# Side-chain swaps in a minibinder against molybdopterin adenylyltransferase

The target is a bacterial molybdopterin adenylyltransferase.

Target sequence: MSAAPLVGVLTISDRCSRGEAVDTSGPALIELAREKLGARTLPLACVPDEVEQIAARLRAFAAADPAPDLVLTTGGTGLAPRDVTPEATLGVIERRHSGLSELIRRRCYDKTPRAYLSRGEAGTIGRTLVVNLPGSTRGAVESLEALIDILPHAIETLRGEVQDDGRPDAQSRTGKVVRHADTQAKE

Starting binder: MSRLERALEAVKEADKFSSFFLRFLYKRTGDEELTERIARAYLNGEIDDDEFDDIVDEYLAEAAA

Folding the sequences together gives this model.
Amino acid sequence: MSAAPLVGVLTISDRCSRGEAVDTSGPALIELAREKLGARTLPLACVPDEVEQIAARLRAFAAADPAPDLVLTTGGTGLAPRDVTPEATLGVIERRHSGLSELIRRRCYDKTPRAYLSRGEAGTIGRTLVVNLPGSTRGAVESLEALIDILPHAIETLRGEVQDDGRPDAQSRTGKVVRHADTQAKE
Amino acid sequence: MSRLERALEAVKEADKFSSFFLRFLYKRTGDEELTERIARAYLNGEIDDDEFDDIVDEYLAEAAA
């Protein structure tokens, strides 16, 4: 990976957003991302368990300059009535990536079968990968760790343009832009 | 190796996530004695996994306040 990944973390918690609880999950995710991914991190953000506010913040992350490579959400993925993070996420992602969420559940099952109660989703908005993680601090950290071995490649792929499946990008930034290996001749 | 470093290595052998949380707690609090006491209580069975998580989360929250 040529540049350090840029990671945003969004805590979804009614109590934290009202100042009635202190967020321990977001800071722990930041620490793990720095340690295991060499990540640069955006300032922590927190919103209540409201679909509209979650969706707006995810869009704001993806529209930032620079946009993060990865946004991790923590909270709102369970069966409680106000748990709506998966629904908010599905409403904003352009391409769903259910395999990441499946891998989290599969790898965390060895620690706790409760991993399969998570309704977390994953997907992309532009070049930002969004991944839903549980709200408990241990659950969030274990879930991120479950993806550590594949996240660098996923981020590298999202930073690139060309899919070898034949999907052209009108401006391939690299090999097609060998485009201008020939233009050097003007000197 | 310090007493804290030895305790953290022993915790890591039992559970790498518990070791991560203790290292993070130490980074946030700077409190070597507290961190070592929690590590030893965990290793000697004075606190179980759920108690460990609750204790560490409480101190992390206090340090962040």
């Amino acid at each position: 990976m040529s540049a350090a990944p840029l990671v945003g973390v969004l805590t979804i918690s009614d109590r934290c957003s009202r100042g009635e609880a202190v967020d321990t999950s977001g800071p722990a995710l930041i620490e793990l991302a720095r340690e295991k991914l060499g990540a640069r991190t955006l300032p922590l953000a927190c919103v209540p368990d409201e679909v509209e506010q979650i969706a707006a913040r995810l869009r704001a992350f993806a529209a930032a300059d620079p946009a993060p490579d990865l946004v991790l959400t923590t909270g709102g993925t369970g069966l409680a009535p106000r748990d709506v993070t998966p629904e908010a996420t599905l409403g904003v992602i352009e391409r769903r990536h259910s395999g990441l969420s499946e891998l989290i559940r599969r790898r965390c099952y060895d620690k706790t079968p409760r991993a399969y109660l998570s309704r977390g989703e994953a997907g992309t908005i532009g070049r930002t990968l969004v991944v839903n993680l549980p709200g408990s601090t241990r659950g969030a950290v274990e879930s991120l760790e479950a993806l550590i071995d594949i996240l660098p490649h996923a981020i590298e792929t999202l930073r690139g343009e060309v899919q070898d499946d034949g999907r052209p990008d009108a401006q391939s930034r690299t090999g097609k832009v060998v485009r201008h290996a020939d233009t050097q001749a003007k000197e | 190796m310090s007493r804290l470093e030895r305790a953290l290595e022993a915790v890591k052998e039992a559970d790498k996530f518990s070791s991560f949380f203790l290292r993070f707690l130490y980074k946030r609090t700077g409190d070597e004695e507290l961190t070592e006491r929690i590590a030893r209580a965990y290793l000697n069975g004075e606190i179980d996994d759920d108690e460990f998580d609750d204790i560490v989360d409480e101190y992390l929250a206090e340090a962040a306040a």

All structures and binding changes described here are computed predictions, and none has been confirmed by measurement.

## Mutant 1: F20Y

Phe20, on the binder's second helix, rests against the target's Glu31, Leu32 and Val141. With F20Y on the binder, predicted affinity decreases relative to the starting design.

Tyrosine still reaches Leu32 and Val141 and hydrogen-bonds to the target backbone at Ala28 and Leu32. However, it gives up Glu31, and the binder's neighboring Phe21 comes away from target Arg138 and Val141. The new hydrogen bonds probably don't repay the disturbed packing. The starting design remains the template, meaning the best design so far, on which the next mutant is built.

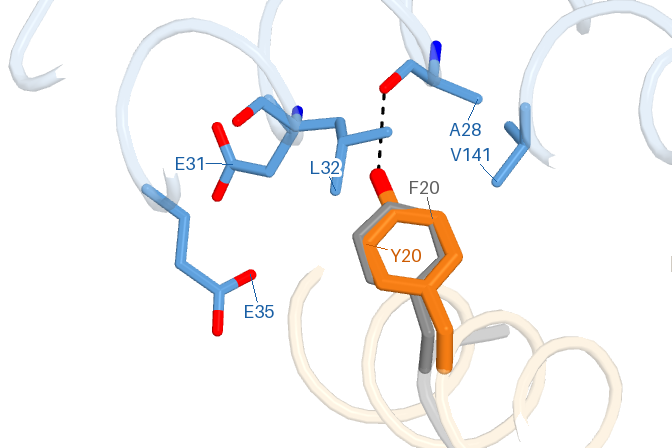
F20Y, with the old side chain in gray, the new one in orange, and target residues Ala28, Glu31, Leu32, Glu35 and Val141 in blue. Dashes in these pictures mark polar contacts in a single prediction; the discussion ignores those that don't recur across predictions.

## Mutant 2: F17Y

One turn earlier on that helix, binder Phe17 touches target Lys111, Val141, Glu142 and Glu145. When it becomes tyrosine, modelled binding worsens sharply.

The ring keeps its charged neighbors but loses Val141. That suggests the nonpolar contact matters here, and that the added hydroxyl is hard to accommodate. The swap is dropped.

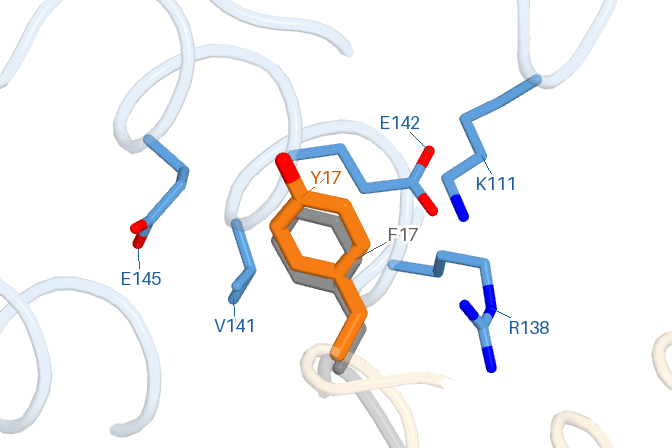
F17Y beside target Lys111, Arg138, Val141, Glu142 and Glu145.

## Mutant 3: F17I

The same Phe17, lying between target Val141 and its charged surroundings, now becomes isoleucine. Introduced into the template, F17I produces a predicted gain in binding.

Ile17 lets go of target Lys111 but holds Val141, Glu142 and Glu145, while binder Lys16 now lies against its salt-bridge partner, Glu145. A compact, branched hydrophobe may fit this spot more comfortably than a ring. F17I joins the template.

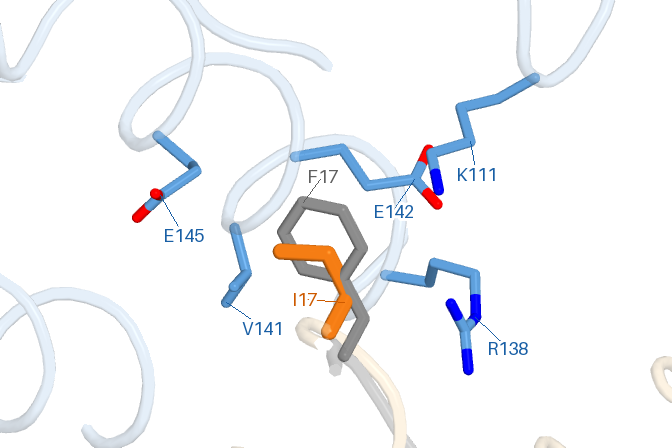
F17I among target Lys111, Arg138, Val141, Glu142 and Glu145.

## Mutant 4: D53L

Asp53, on the binder's fourth helix, sits against target Arg138 and forms a salt bridge with it. With leucine there, computed affinity falls far below the template's.

Leu53 still touches the arginine but cannot pair with its charge. Binder Ser18 also loses its hydrogen bond to Arg138, and a new one from binder Asp57 to target Thr24 apparently can't compensate. The likely cost is an interface arginine deprived of polar partners. Asp53 stays.

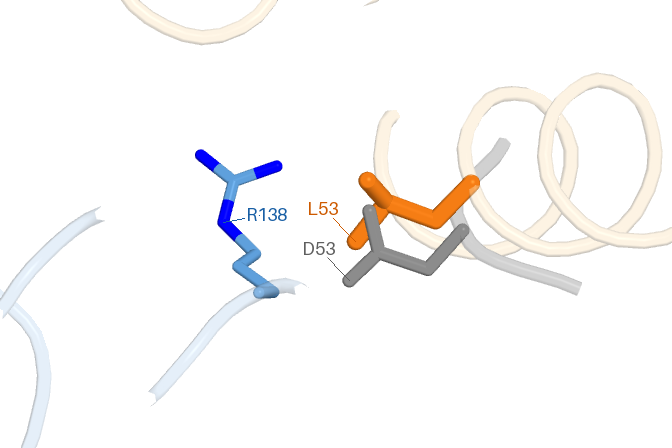
D53L next to target Arg138.

## Mutant 5: F24V

Binder Phe24, on the second helix, covers Pro27, Ala28 and Glu31 of a target helix. Shrink it to valine, and binding is predicted to worsen.

Val24 reaches only Glu31. Proline and alanine offer a shallow nonpolar surface that a broad ring can cover, and valine is presumably too short for the job. The template keeps Phe24.

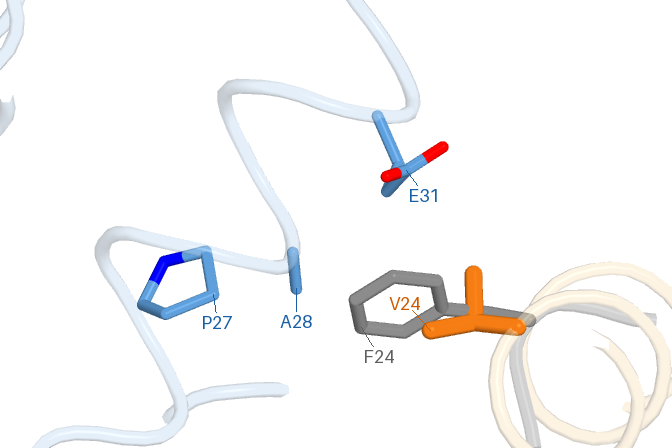
F24V with target Pro27, Ala28 and Glu31.

## Mutant 6: F21W

Binder Phe21 nestles against target Thr137, Arg138 and Val141. Putting tryptophan in its place produces a large loss in predicted binding.

No reliable bound arrangement emerges, so there are no new contacts to interpret. The larger indole may simply not fit, though that is a guess. The swap is not kept.

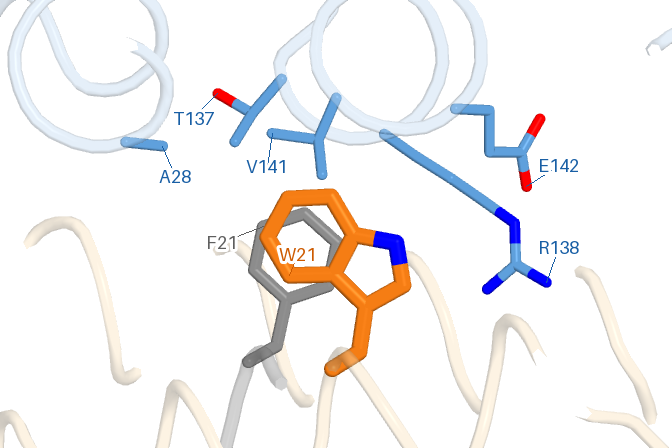
F21W with target Ala28, Thr137, Arg138, Val141 and Glu142.

## Mutant 7: S18Q/F24K

Two binder residues change together: Ser18, which hydrogen-bonds to target Arg138, and Phe24, which lies over target Pro27, Ala28 and Glu31. With S18Q/F24K, expected affinity drops steeply relative to the template.

The binder's placement is again uncertain. Lysine puts a charge where a ring covered nonpolar surface, and glutamine may be too long to reproduce serine's hydrogen bond. Either or both could be responsible, and neither is carried forward.

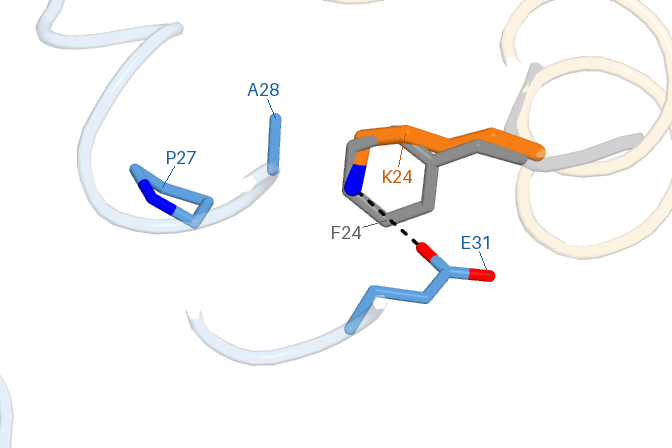
The F24K swap with target Pro27, Ala28 and Glu31.

## Mutant 8: L60R

Leu60, on the binder's fourth helix, only grazes target Thr24. With arginine here, modelled binding gets much worse.

Arg60 hydrogen-bonds to the backbone of target Val22 and to Thr24, against which it also packs, but the binder now docks differently. Those attractive local contacts may come at the expense of a better overall fit. Leu60 is retained.

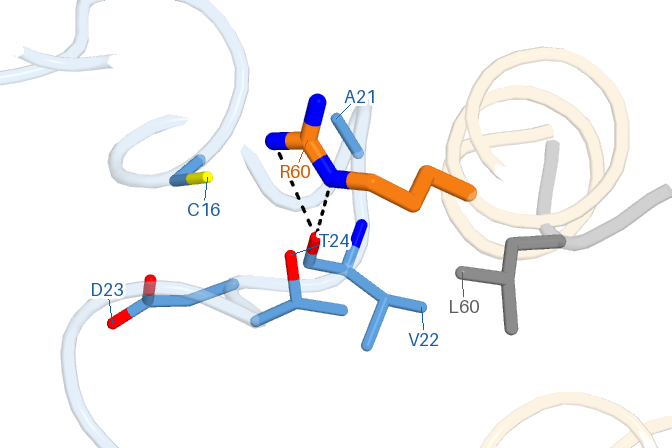
L60R, with the old binder overlaid on the new pose, near target Cys16, Ala21, Val22, Asp23 and Thr24.

## Mutant 9: A61I

Next door, binder Ala61 touches Val22 in a target loop. Introduced into the template, A61I produces essentially no net change in predicted binding.

Isoleucine keeps Val22 and adds target Thr24, and the contacts don't explain why that brings no benefit. The position seems to tolerate bulk without needing it. The template keeps alanine.

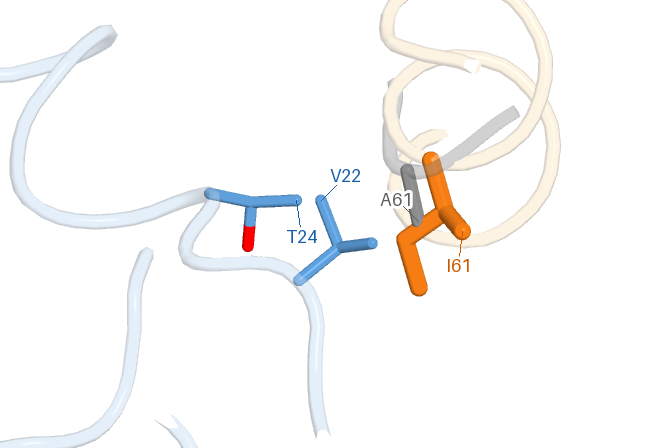
A61I beside target Val22 and Thr24.

## Mutant 10: I17K

Binder Ile17 lies against target Val141, Glu142 and Glu145. With I17K on the binder, predicted affinity decreases greatly.

Lysine might look like a natural partner for two glutamates, but the complex has no dependable predicted geometry. A plausible reading is that this position needs to cover Val141 and the glutamates' carbon stems more than it needs to match their charge. Ile17 stays.

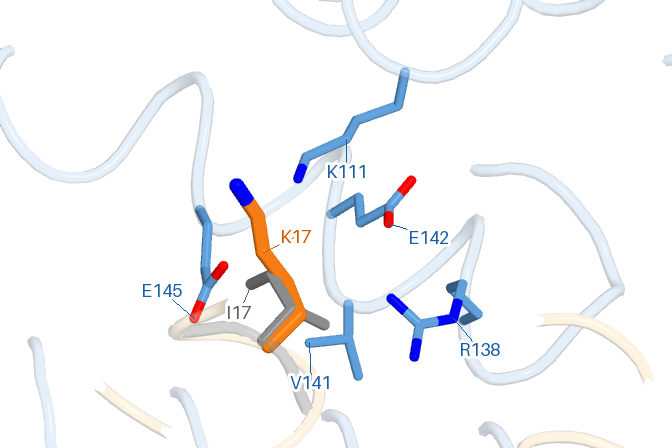
I17K with target Lys111, Arg138, Val141, Glu142 and Glu145.

## Mutant 11: I17H

Histidine now replaces the same Ile17, which contacts target Val141 and the two glutamates. Binding worsens markedly in the prediction.

His17 keeps Glu142 and Glu145 but loses Val141, just as tyrosine did. Both polar rings and lysine fare badly, which points to a preference for a fully nonpolar side chain. The template is unchanged.

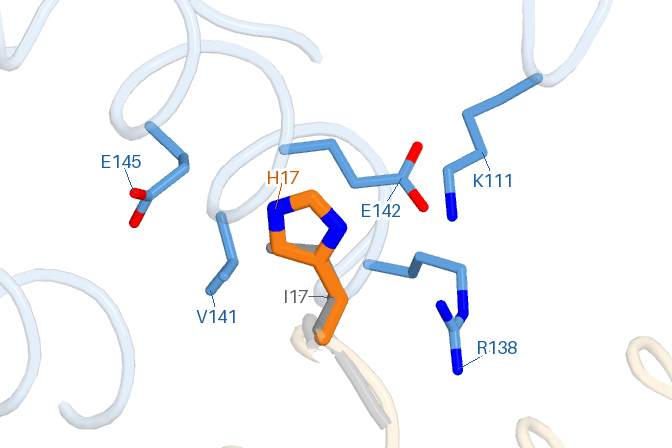
I17H among target Lys111, Arg138, Val141, Glu142 and Glu145.

## Mutant 12: F21L/T29S

Binder Phe21 touches target Thr137, Arg138 and Val141, whereas Thr29, farther along the binder's second helix, has no consistent target contact. Together, F21L/T29S produce a loss in computed binding.

The binder shifts, leaving Leu21 against target Thr24 and Thr137. Binder Ile17 and Phe20 pick up contacts, but Lys16 and Ile17 stop packing against target Glu145, and binder Asp15 loses a salt bridge to target Lys111. The shift may explain the loss, though it can't be assigned to either swap alone. The pair is dropped.

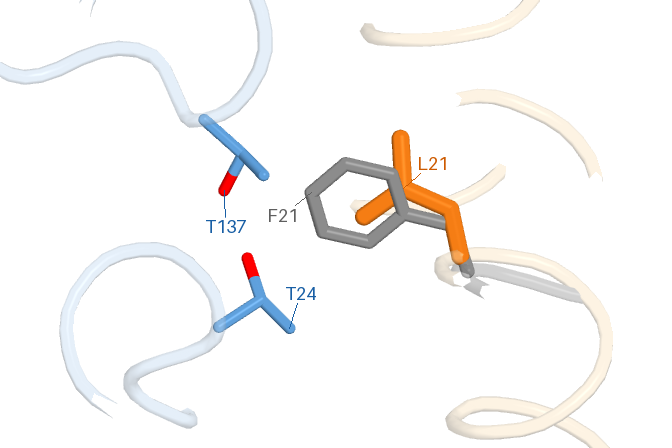
F21L, with the old binder superimposed on the new pose, beside target Thr24 and Thr137.

## Mutant 13: D53E

Binder Asp53, which packs and pairs with target Arg138, is lengthened by one methylene. With D53E, modelled affinity ends up far below the template's.

The salt bridge survives, but the packing between these residues goes and the binder moves. Binder Asp15 loses target Lys111, and binder Lys16 comes close to the like charge of target Lys36. Taken with D53L, this suggests that position 53 needs both a negative charge and aspartate's short reach, so aspartate remains.

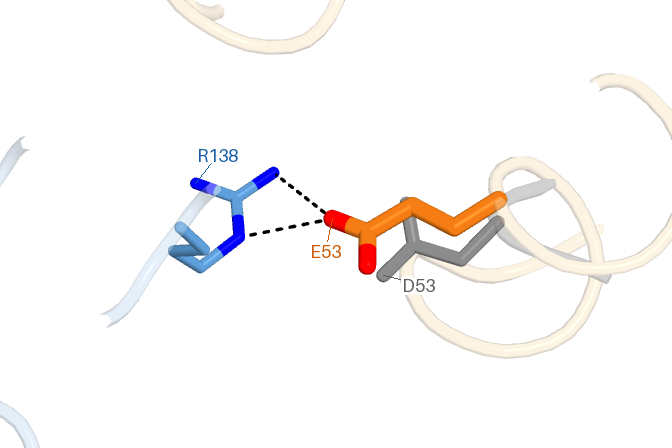
D53E and target Arg138, with the old binder overlaid on the new pose.

## Mutant 14: F21L/R23K

Binder Phe21, against target Thr137, Arg138 and Val141, again becomes leucine. This time the accompanying swap is at binder Arg23, which forms a salt bridge with target Glu35. For F21L/R23K, predicted binding improves.

Leu21 touches only Arg138, Lys23 preserves the bridge to Glu35, and binder Ile17 gains contact with Arg138. The shift seen with F21L/T29S is absent, which may matter. Since neither swap is tried alone, and F21L also appears in a losing pair, neither can take the credit. Both enter the template.

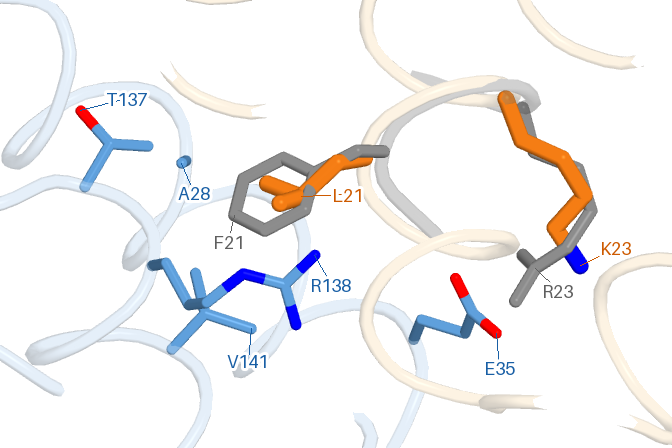
F21L/R23K with target Ala28, Glu35, Thr137, Arg138 and Val141.

## Mutant 15: A64L

Ala64, near the end of the binder's fourth helix, just brushes target Val22. Added to the template, A64L produces a gain in expected binding.

Leu64 reaches target Thr24 and Pro27. It probably extends the nonpolar coverage begun by binder Phe24, which also touches Pro27, and leucine suits a helix well. The swap is kept.

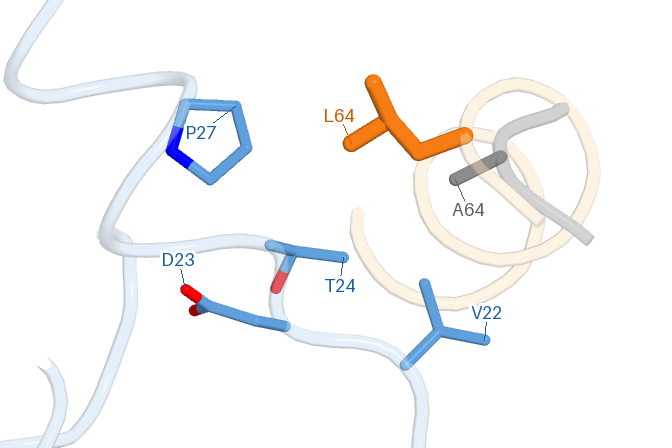
A64L with target Val22, Asp23, Thr24 and Pro27.

## F17I/F21L/R23K/A64L and what the target wants

The best design overall carries these four swaps. It is predicted to bind far better than the starting binder, and its interface is modelled with confidence.

Final binder: MSRLERALEAVKEADKISSFLLKFLYKRTGDEELTERIARAYLNGEIDDDEFDDIVDEYLAEALA

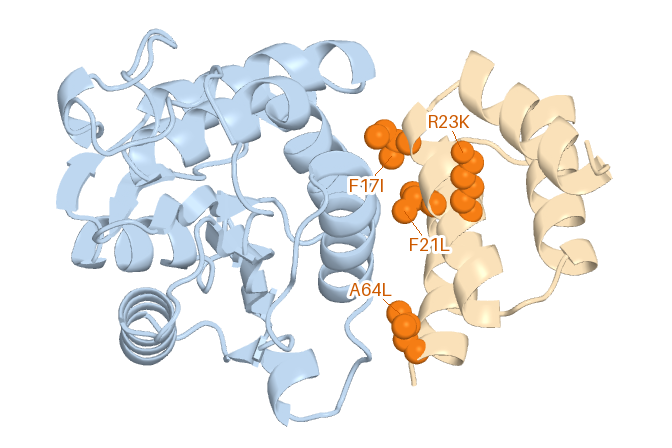
The whole final complex, with the target in pale blue, the binder in pale orange and the side chains that differ from the start as orange spheres.

The predictions favor a nonpolar face on the binder's second helix. That means a compact hydrophobe at 17 that reaches target Val141, phenylalanine at 20 against Leu32 and Val141, and a broad ring at 24 over Pro27 and Ala28. Position 21 accepts phenylalanine or, alongside Lys23, leucine. On the fourth helix, Leu60, Ala61 and Leu64 cover target Val22, Thr24 and Pro27, with extra bulk rewarded at 64 and merely tolerated at 61.

Around that face, the predictions favor well-placed polar partners. Target Arg138 is held by binder Asp15, Ser18 and Asp53, and Asp15 also pairs with target Lys111. Binder Lys16 and Lys27 meet target Glu145 and Glu31, respectively. The bridge from binder Lys23 to target Glu35 is less certain, as it is not among the final design's contacts.

The predictions argue against polar or charged side chains at 17, tyrosine at 20, tryptophan at 21, valine at 24, arginine at 60, and either lengthening Asp53 or removing its charge. Added hydrogen bonds do not pay off in these models when the existing packing or the binder's placement is disturbed along with them.